# Designing a minibinder for ribosomal protein bS6

The target is small ribosomal subunit protein bS6 from Clostridia.

Target sequence: MDKYEILYIIRCDVEDDRKNAIVEKFENLVGTLGGTVDTLDKWGLKKFAYEIGKQNEGYYVLMNVTCSKEAQAEIDRQMRNDETILRQMIIKK

Starting binder sequence: SKEEAEKILIKLQEKLKKKKPKKDEEAAEKELIKVAKEVFEELKDIISFEEALELFLKYKDEFSKVIKKYLGLEMKSKAEFALFLEDAYNQ

Backbone model:
């Protein structure tokens, strides 16, 4: 088990209730994969330096998690396949 | 290596000294991406992008000090820093 930073960006054009559901989805996914969410920090809306997917801003969420290498890879895969996630970055601490 | 990180840091600092203070965060972020791209281009024959990314993350505190000093940007996490470096590489 190692510590990871998972920063992901939700499309700004989804409603707040759906944004909250997305955050809960990935928080629960960490637990389902045998990890723990050490901290979850909603940075909120932030403008991009360069446009992403025809969007000029997105909703940033930082999770600090403790999980296996396999778990973080599966989280990354599910984020890549989720159309509401514009971008993600997972860095081992 | 530490020596390679020092070369990158010196290059970054030299380029940032020539820049005017940022007016807003977006403008400062664009400038960071531009300067990082210039540094990568100048050092591409010495180190790979993967090596540079590893060094930037390993020495994040030192790079963050220089970036904050000249651009006023506060890097809040390693993941955020990695996003900017990825943008610089793909520009």
């Amino acid at each position: 088990m190692d510590k990871y930073e998972i920063l992901y960006i939700i499309r700004c054009d989804v409603e707040d209730d759906r944004k909250n559901a997305i955050v809960e989805k990935f928080e629960n996914l960490v637990g389902t994969l045998g990890g723990t969410v050490d901290t979850l920090d909603k940075w909120g809306l932030k403008k991009f330096a360069y446009e992403i997917g025809k969007q000029n801003e997105g909703y940033y969420v930082l999770m600090n998690v403790t999980c296996s290498k396999e778990a973080q890879a599966e989280i990354d895969r599910q984020m890549r396949n989720d159309e509401t996630i514009l971008r993600q970055m997972i860095i081992k601490k | 290596s530490k020596e390679e990180a020092e070369k990158i840091l010196i290059k970054l600092q030299e380029k940032l000294k020539k820049k005017k203070p940022k007016k807003d965060e977006e403008a400062a972020e664009k400038e960071l991406i531009k300067v990082a791209k210039e540094v990568f281009e100048e050092l591409k024959d010495i180190i790979s992008f993967e090596e540079a990314l590893e060094l930037f993350l390993k020495y994040k505190d030192e790079f963050s000090k220089v970036i904050k000093k000249y651009l006023g940007l506060e890097m809040k996490s390693k993941a955020e820093f990695a996003l900017f470096l990825e943008d610089a590489y793909n520009q």

Every structure and outcome here comes from computational prediction, and no binding was measured.

## Helix 4 and the loops beside it

Binder Asp87, in helix 4, forms a salt bridge with target Arg87. Is Asp87Ser a help, a hindrance or neither?

Result: A predicted hindrance. Serine hydrogen-bonds to and packs against target Tyr50, but the salt bridge is gone. Binder Lys30 loses target Tyr50, and binder Leu83 loses target Leu7 and its backbone hydrogen bond to target Arg87. The charge pair may help seat the helix.

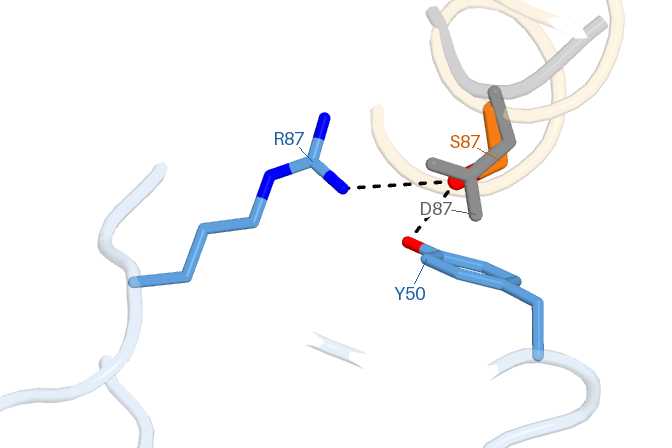
Asp87Ser beside target Tyr50 and Arg87, with the old side chain gray, the new one orange and target residues blue. Each close-up shows one of several predicted models, with close polar atoms joined by dashes; the text goes by what most predictions agree on, which may be fewer bonds.

Binder Lys76, in the loop before helix 4, and Glu80, within the helix, both rest against target Trp43. What is the net effect of Lys76Leu/Glu80Pro?

Result: A large net loss in predicted binding. The binder has no reliable placement. Proline may distort the helix, though either mutation could be responsible.

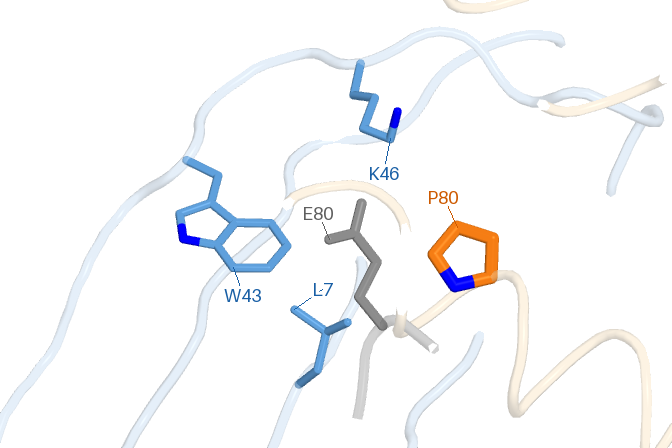
Glu80Pro overlaid on the baseline's pose, near target Leu7, Trp43 and Lys46.

Binder Ala79 hydrogen-bonds through its backbone to target Glu5 and nestles against target Leu7 and Met89. How would you sum up the consequence of Ala79Lys?

Result: Sharply reduced binding is predicted. No convincing complex emerges. Helix 4 lies close to the target's strands here, probably leaving little room for more than alanine's methyl group.

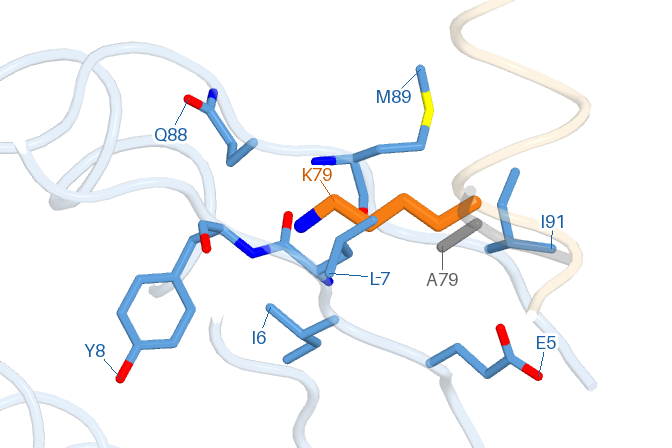
Ala79Lys overlaid on the baseline's pose, among target residues including Glu5, Leu7 and Met89.

Next door, binder Lys78 also makes a backbone hydrogen bond to target Glu5, and it leans on target Ile91. What is the verdict on Lys78Pro?

Result: A hindrance, as modelled. Proline only grazes those residues, and new contacts nearby, including a salt bridge from binder Glu80 to target Lys46, do not compensate. Proline has no backbone NH to donate, and losing lysine's side chain may also matter.

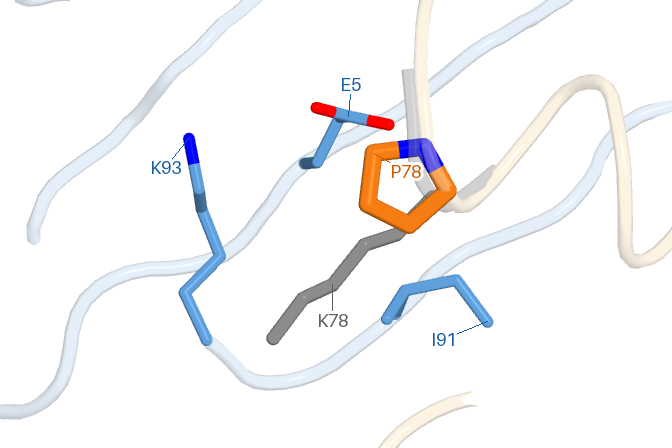
Lys78Pro with target Glu5, Ile91 and Lys93.

Binder Ala82, in helix 4, sits against target Met89 and Ile91, while the binder's C-terminal Gln91 touches target Tyr50. What net change comes with Ala82Met/Gln91Tyr?

Result: A net loss in computed binding. Both new residues keep the same partners. Binder Ser77 reaches target Leu62, but binder Leu57, in helix 3, parts from target Ile91. Methionine's bulk may push them apart, though the tyrosine could also contribute to the loss.

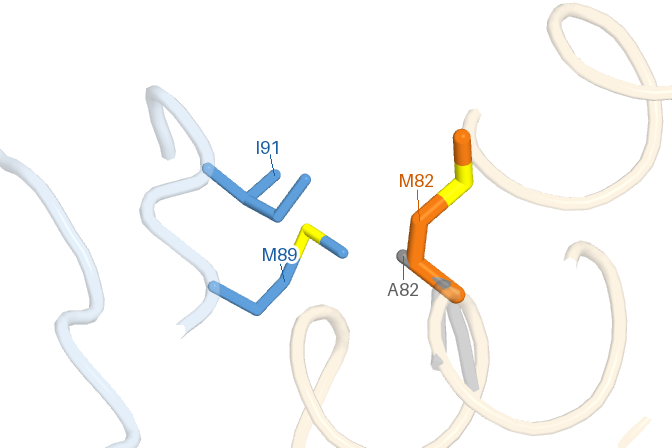
Ala82Met against target Met89 and Ile91.

Binder Leu83, midway along helix 4, contacts target Leu7, Arg87 and Met89, with a backbone hydrogen bond to that arginine. Binder Gln91 still meets target Tyr50. In short, what does Leu83Met/Gln91Ile do?

Result: Predicted binding is enhanced, and this candidate becomes the baseline. Met83 keeps leucine's contacts and adds target Ile9 and Gln88, while binder Ile91 stays on target Tyr50. A longer, flexible side chain plausibly fits this largely hydrophobic patch better, but neither mutation is tested alone.

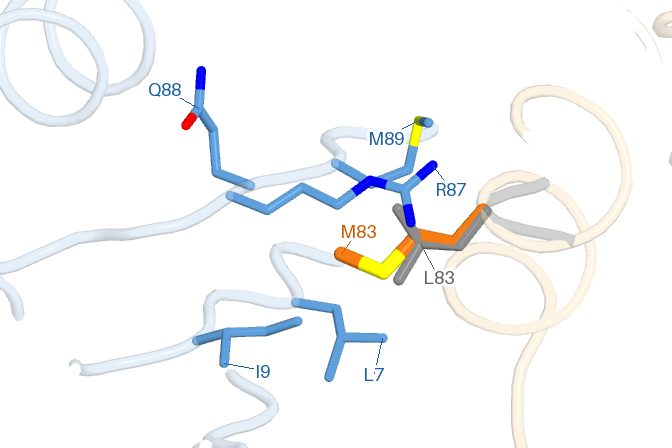
Leu83Met among target Leu7, Ile9, Arg87, Gln88 and Met89.

Binder Glu80 lies against target Trp43, and binder Asp87 pairs with target Arg87. Does Glu80Gln/Asp87Pro help, hinder or do neither?

Result: A severe hindrance in the prediction. The binding position becomes uncertain. The pair removes negative charge near target Lys46 and Arg87 and puts proline inside helix 4, and any of these could be to blame.

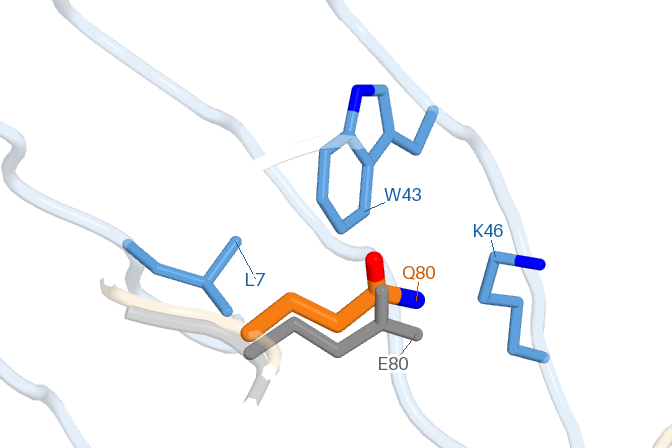
Glu80Gln near target Leu7, Trp43 and Lys46.

Binder Glu86, also in helix 4, makes its own salt bridge with target Arg87 and touches target Met89. What is the net effect of Glu86Lys?

Result: A net loss in expected binding. Lysine keeps the methionine contact but not the salt bridge, and binder Ile91 leaves target Tyr50. Like charges now face each other, which probably loosens this end of the helix.

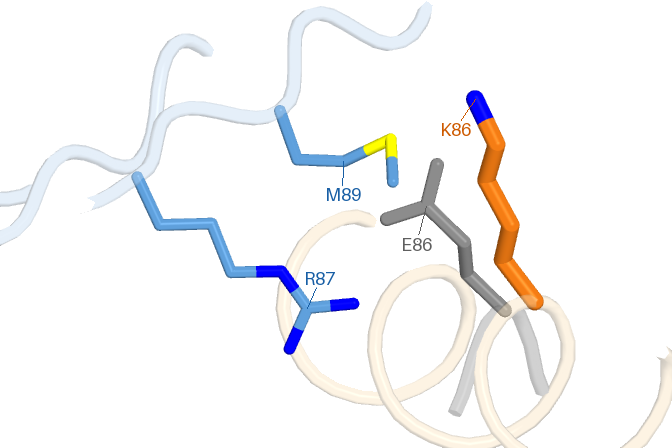
Glu86Lys beside target Arg87 and Met89.

## Helix 2 and helix 4

Binder Glu29, in helix 2, forms a salt bridge with target Lys46, and binder Met83 covers the patch around target Leu7, Ile9 and Met89. How is Glu29Leu/Met83Phe best summarised?

Result: Reduced binding is predicted. Leu29 trades the salt bridge for contact with target Ala49. Phe83 keeps methionine's partners and adds target Tyr60, yet binder Ser77 loses its hydrogen bond to target Glu5, and binder Glu86 loses target Met89. The missing charge, a rigid ring shifting the helix, or both may outweigh the added packing.

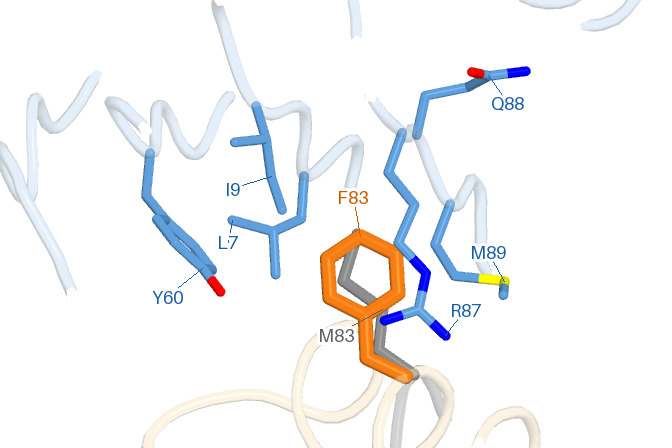
Met83Phe among target residues including Leu7, Ile9, Tyr60 and Met89.

Binder Glu26, in helix 2, only brushes target Lys47, Phe48 and Ala49. What is the verdict on Glu26Gln?

Result: A predicted help, and the mutation joins the baseline. Gln26 hydrogen-bonds to the backbone of target Phe48. The likely advantage is that glutamine's amide can donate a hydrogen bond to a backbone carbonyl, which a charged glutamate cannot.

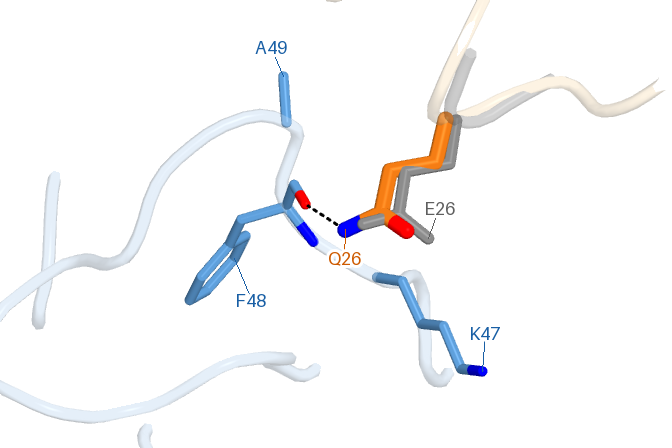
Glu26Gln alongside target Lys47, Phe48 and Ala49.

Binder Ala79 meets target Glu5, Leu7 and Met89, and binder Ala82 meets target Met89 and Ile91. What net change follows from Ala79Leu/Ala82Lys?

Result: A large net loss in modelled binding. The binder finds no dependable orientation. Crowding would fit the earlier candidates that enlarge these alanines, although the two mutations' effects cannot be separated.

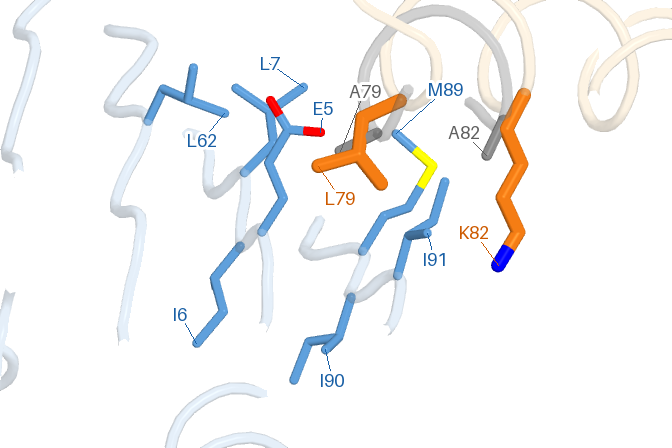
Ala79Leu/Ala82Lys amid target residues including Glu5, Leu7, Met89 and Ile91.

Binder Glu25, in helix 2, pairs with target Lys46, while binder Lys78 hydrogen-bonds to target Glu5 and touches target Ile91. In brief, what does Glu25Leu/Lys78Leu do?

Result: Computed binding is reduced. Leu25 scarcely reaches target Lys46. Leu78 keeps the backbone hydrogen bond and packs against target Glu5 and Ile91, and binder Glu80 picks up target Leu7 and a salt bridge to target Lys46. The cost may lie in losing Glu25's salt bridge or Lys78's positive charge near target Glu5.

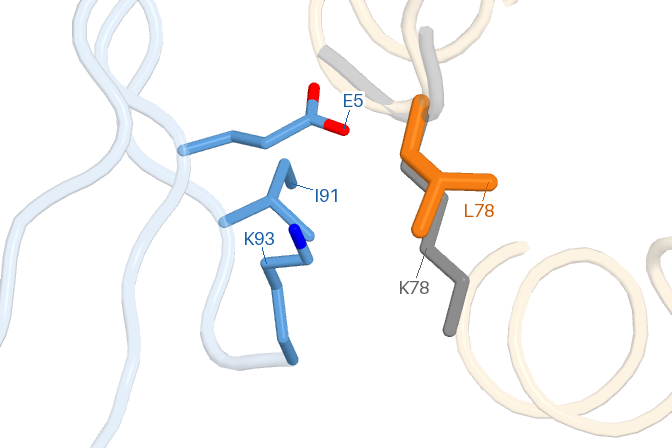
Lys78Leu with target Glu5, Ile91 and Lys93.

In helix 2, binder Gln26 hydrogen-bonds to the backbone of target Phe48, and binder Ile33 lies against target Tyr50. Is Gln26Tyr/Ile33Val a help, a hindrance or neither?

Result: A hindrance, by the prediction. Tyr26 rests on target Lys47 without the hydrogen bond, Val33 just skims target Ala49, and binder Lys30 loses target Tyr50. Helix 4 gains contacts with target Lys46, Ala49 and Tyr50, but these apparently cannot replace helix 2's hold on that loop.

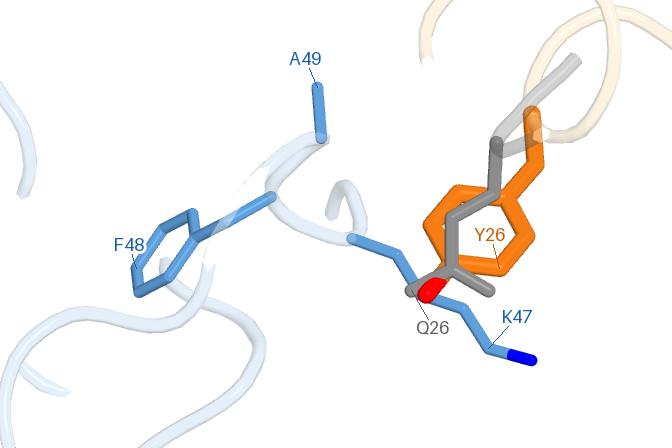
Gln26Tyr alongside target Lys47, Phe48 and Ala49.

Binder Glu25 forms a salt bridge with target Lys46, and binder Ala79 tucks against target Glu5, Leu7 and Met89. What is the net effect of Glu25Lys/Ala79Glu?

Result: A large net loss in predicted binding. No trustworthy arrangement appears. Lys25 may repel target Lys46. Still, positive, hydrophobic and negative replacements for Ala79 have now all come with large losses, suggesting that size is the constraint there.

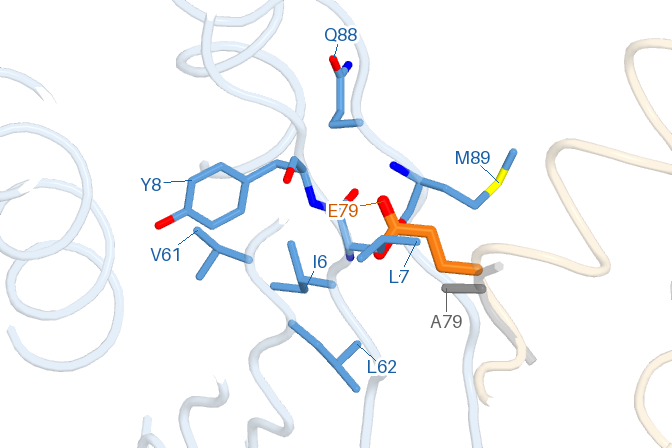
Ala79Glu overlaid on the baseline's pose, among target residues including Leu7, Leu62 and Met89.

## Away from the interface

Binder Phe40, in helix 2, and binder Ile47, in a loop, make no lasting contact with the target. How would you sum up Phe40Leu/Ile47Met?

Result: Enhanced binding is predicted, and both mutations enter the baseline. Neither new residue holds a contact with the target, so contacts do not explain the gain. A change in the binder's own packing is one possibility.

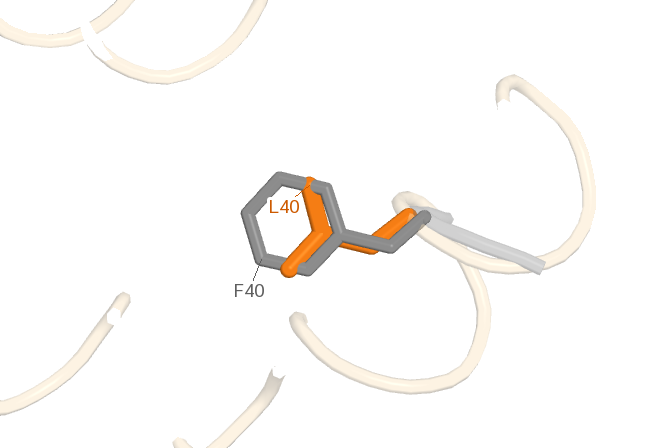
Phe40Leu, with no target residue close enough to show.

## Around target Glu5 and Trp43

Binder Ser77, just before helix 4, hydrogen-bonds to target Glu5 and touches target Trp43 and Leu62. Binder Glu80 also touches that tryptophan. What is the verdict on Ser77Asn/Glu80Val?

Result: A major hindrance, as computed. Both new residues contact target Trp43, but Asn77 meets target Glu5 without a hydrogen bond and loses target Leu62. Binder Lys76 leaves the tryptophan, and binder Gln26 loses its bond to target Phe48. Asparagine may fit poorly, or valine may disfavor the helix.

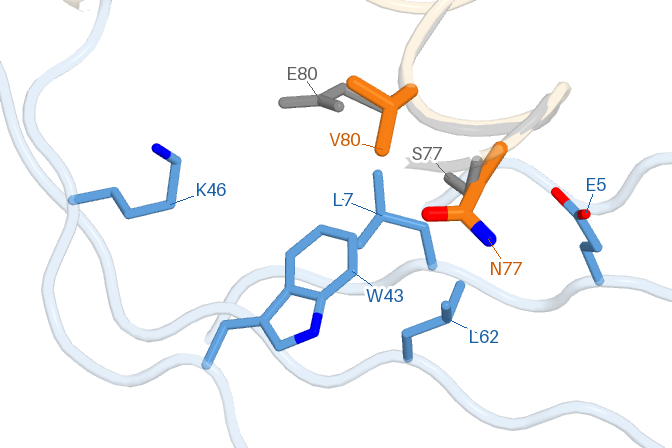
Ser77Asn/Glu80Val near target Glu5, Leu7, Trp43, Lys46 and Leu62.

## What bS6 wants from a binder

The best design carries Glu26Gln/Phe40Leu/Ile47Met/Leu83Met/Gln91Ile. It is predicted to bind far better than the starting design, with a confidently modelled interface.

Final binder sequence: SKEEAEKILIKLQEKLKKKKPKKDEQAAEKELIKVAKEVLEELKDIMSFEEALELFLKYKDEFSKVIKKYLGLEMKSKAEFAMFLEDAYNI

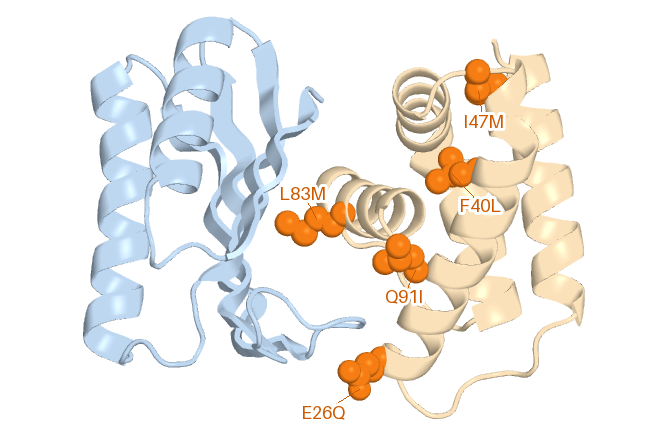
The final complex, with the target pale blue, the binder pale orange and side chains that differ from the start as orange spheres.

The predictions favor a helix 4 that lies close against the target's strands. That means alanine at binder position 79 and probably 82, with flexible methionine at 83 reaching target Leu7, Ile9 and Met89. Binder Ser77 and the backbones of Lys78 and Ala79 hydrogen-bond to target Glu5, while binder Lys76 and Glu80 cover target Trp43. Every candidate replacing Glu80 fares much worse, though always alongside another mutation.

Around this core, the predictions favor acids facing the target's positive charges: binder Glu86 and Asp87 at target Arg87, and, less certainly, binder Glu25 and Glu29 at target Lys46. Binder position 26 suits an amide that can bond to the backbone of target Phe48. Binder Lys30, Ile33 and Ile91 supply packing for target Tyr50, and the Leu40/Met47 pair is favored despite lying off the interface.

The changes to avoid, on these predictions, are bulk at binder position 79, proline in helix 4, and giving up salt bridges or hydrogen bonds for extra packing.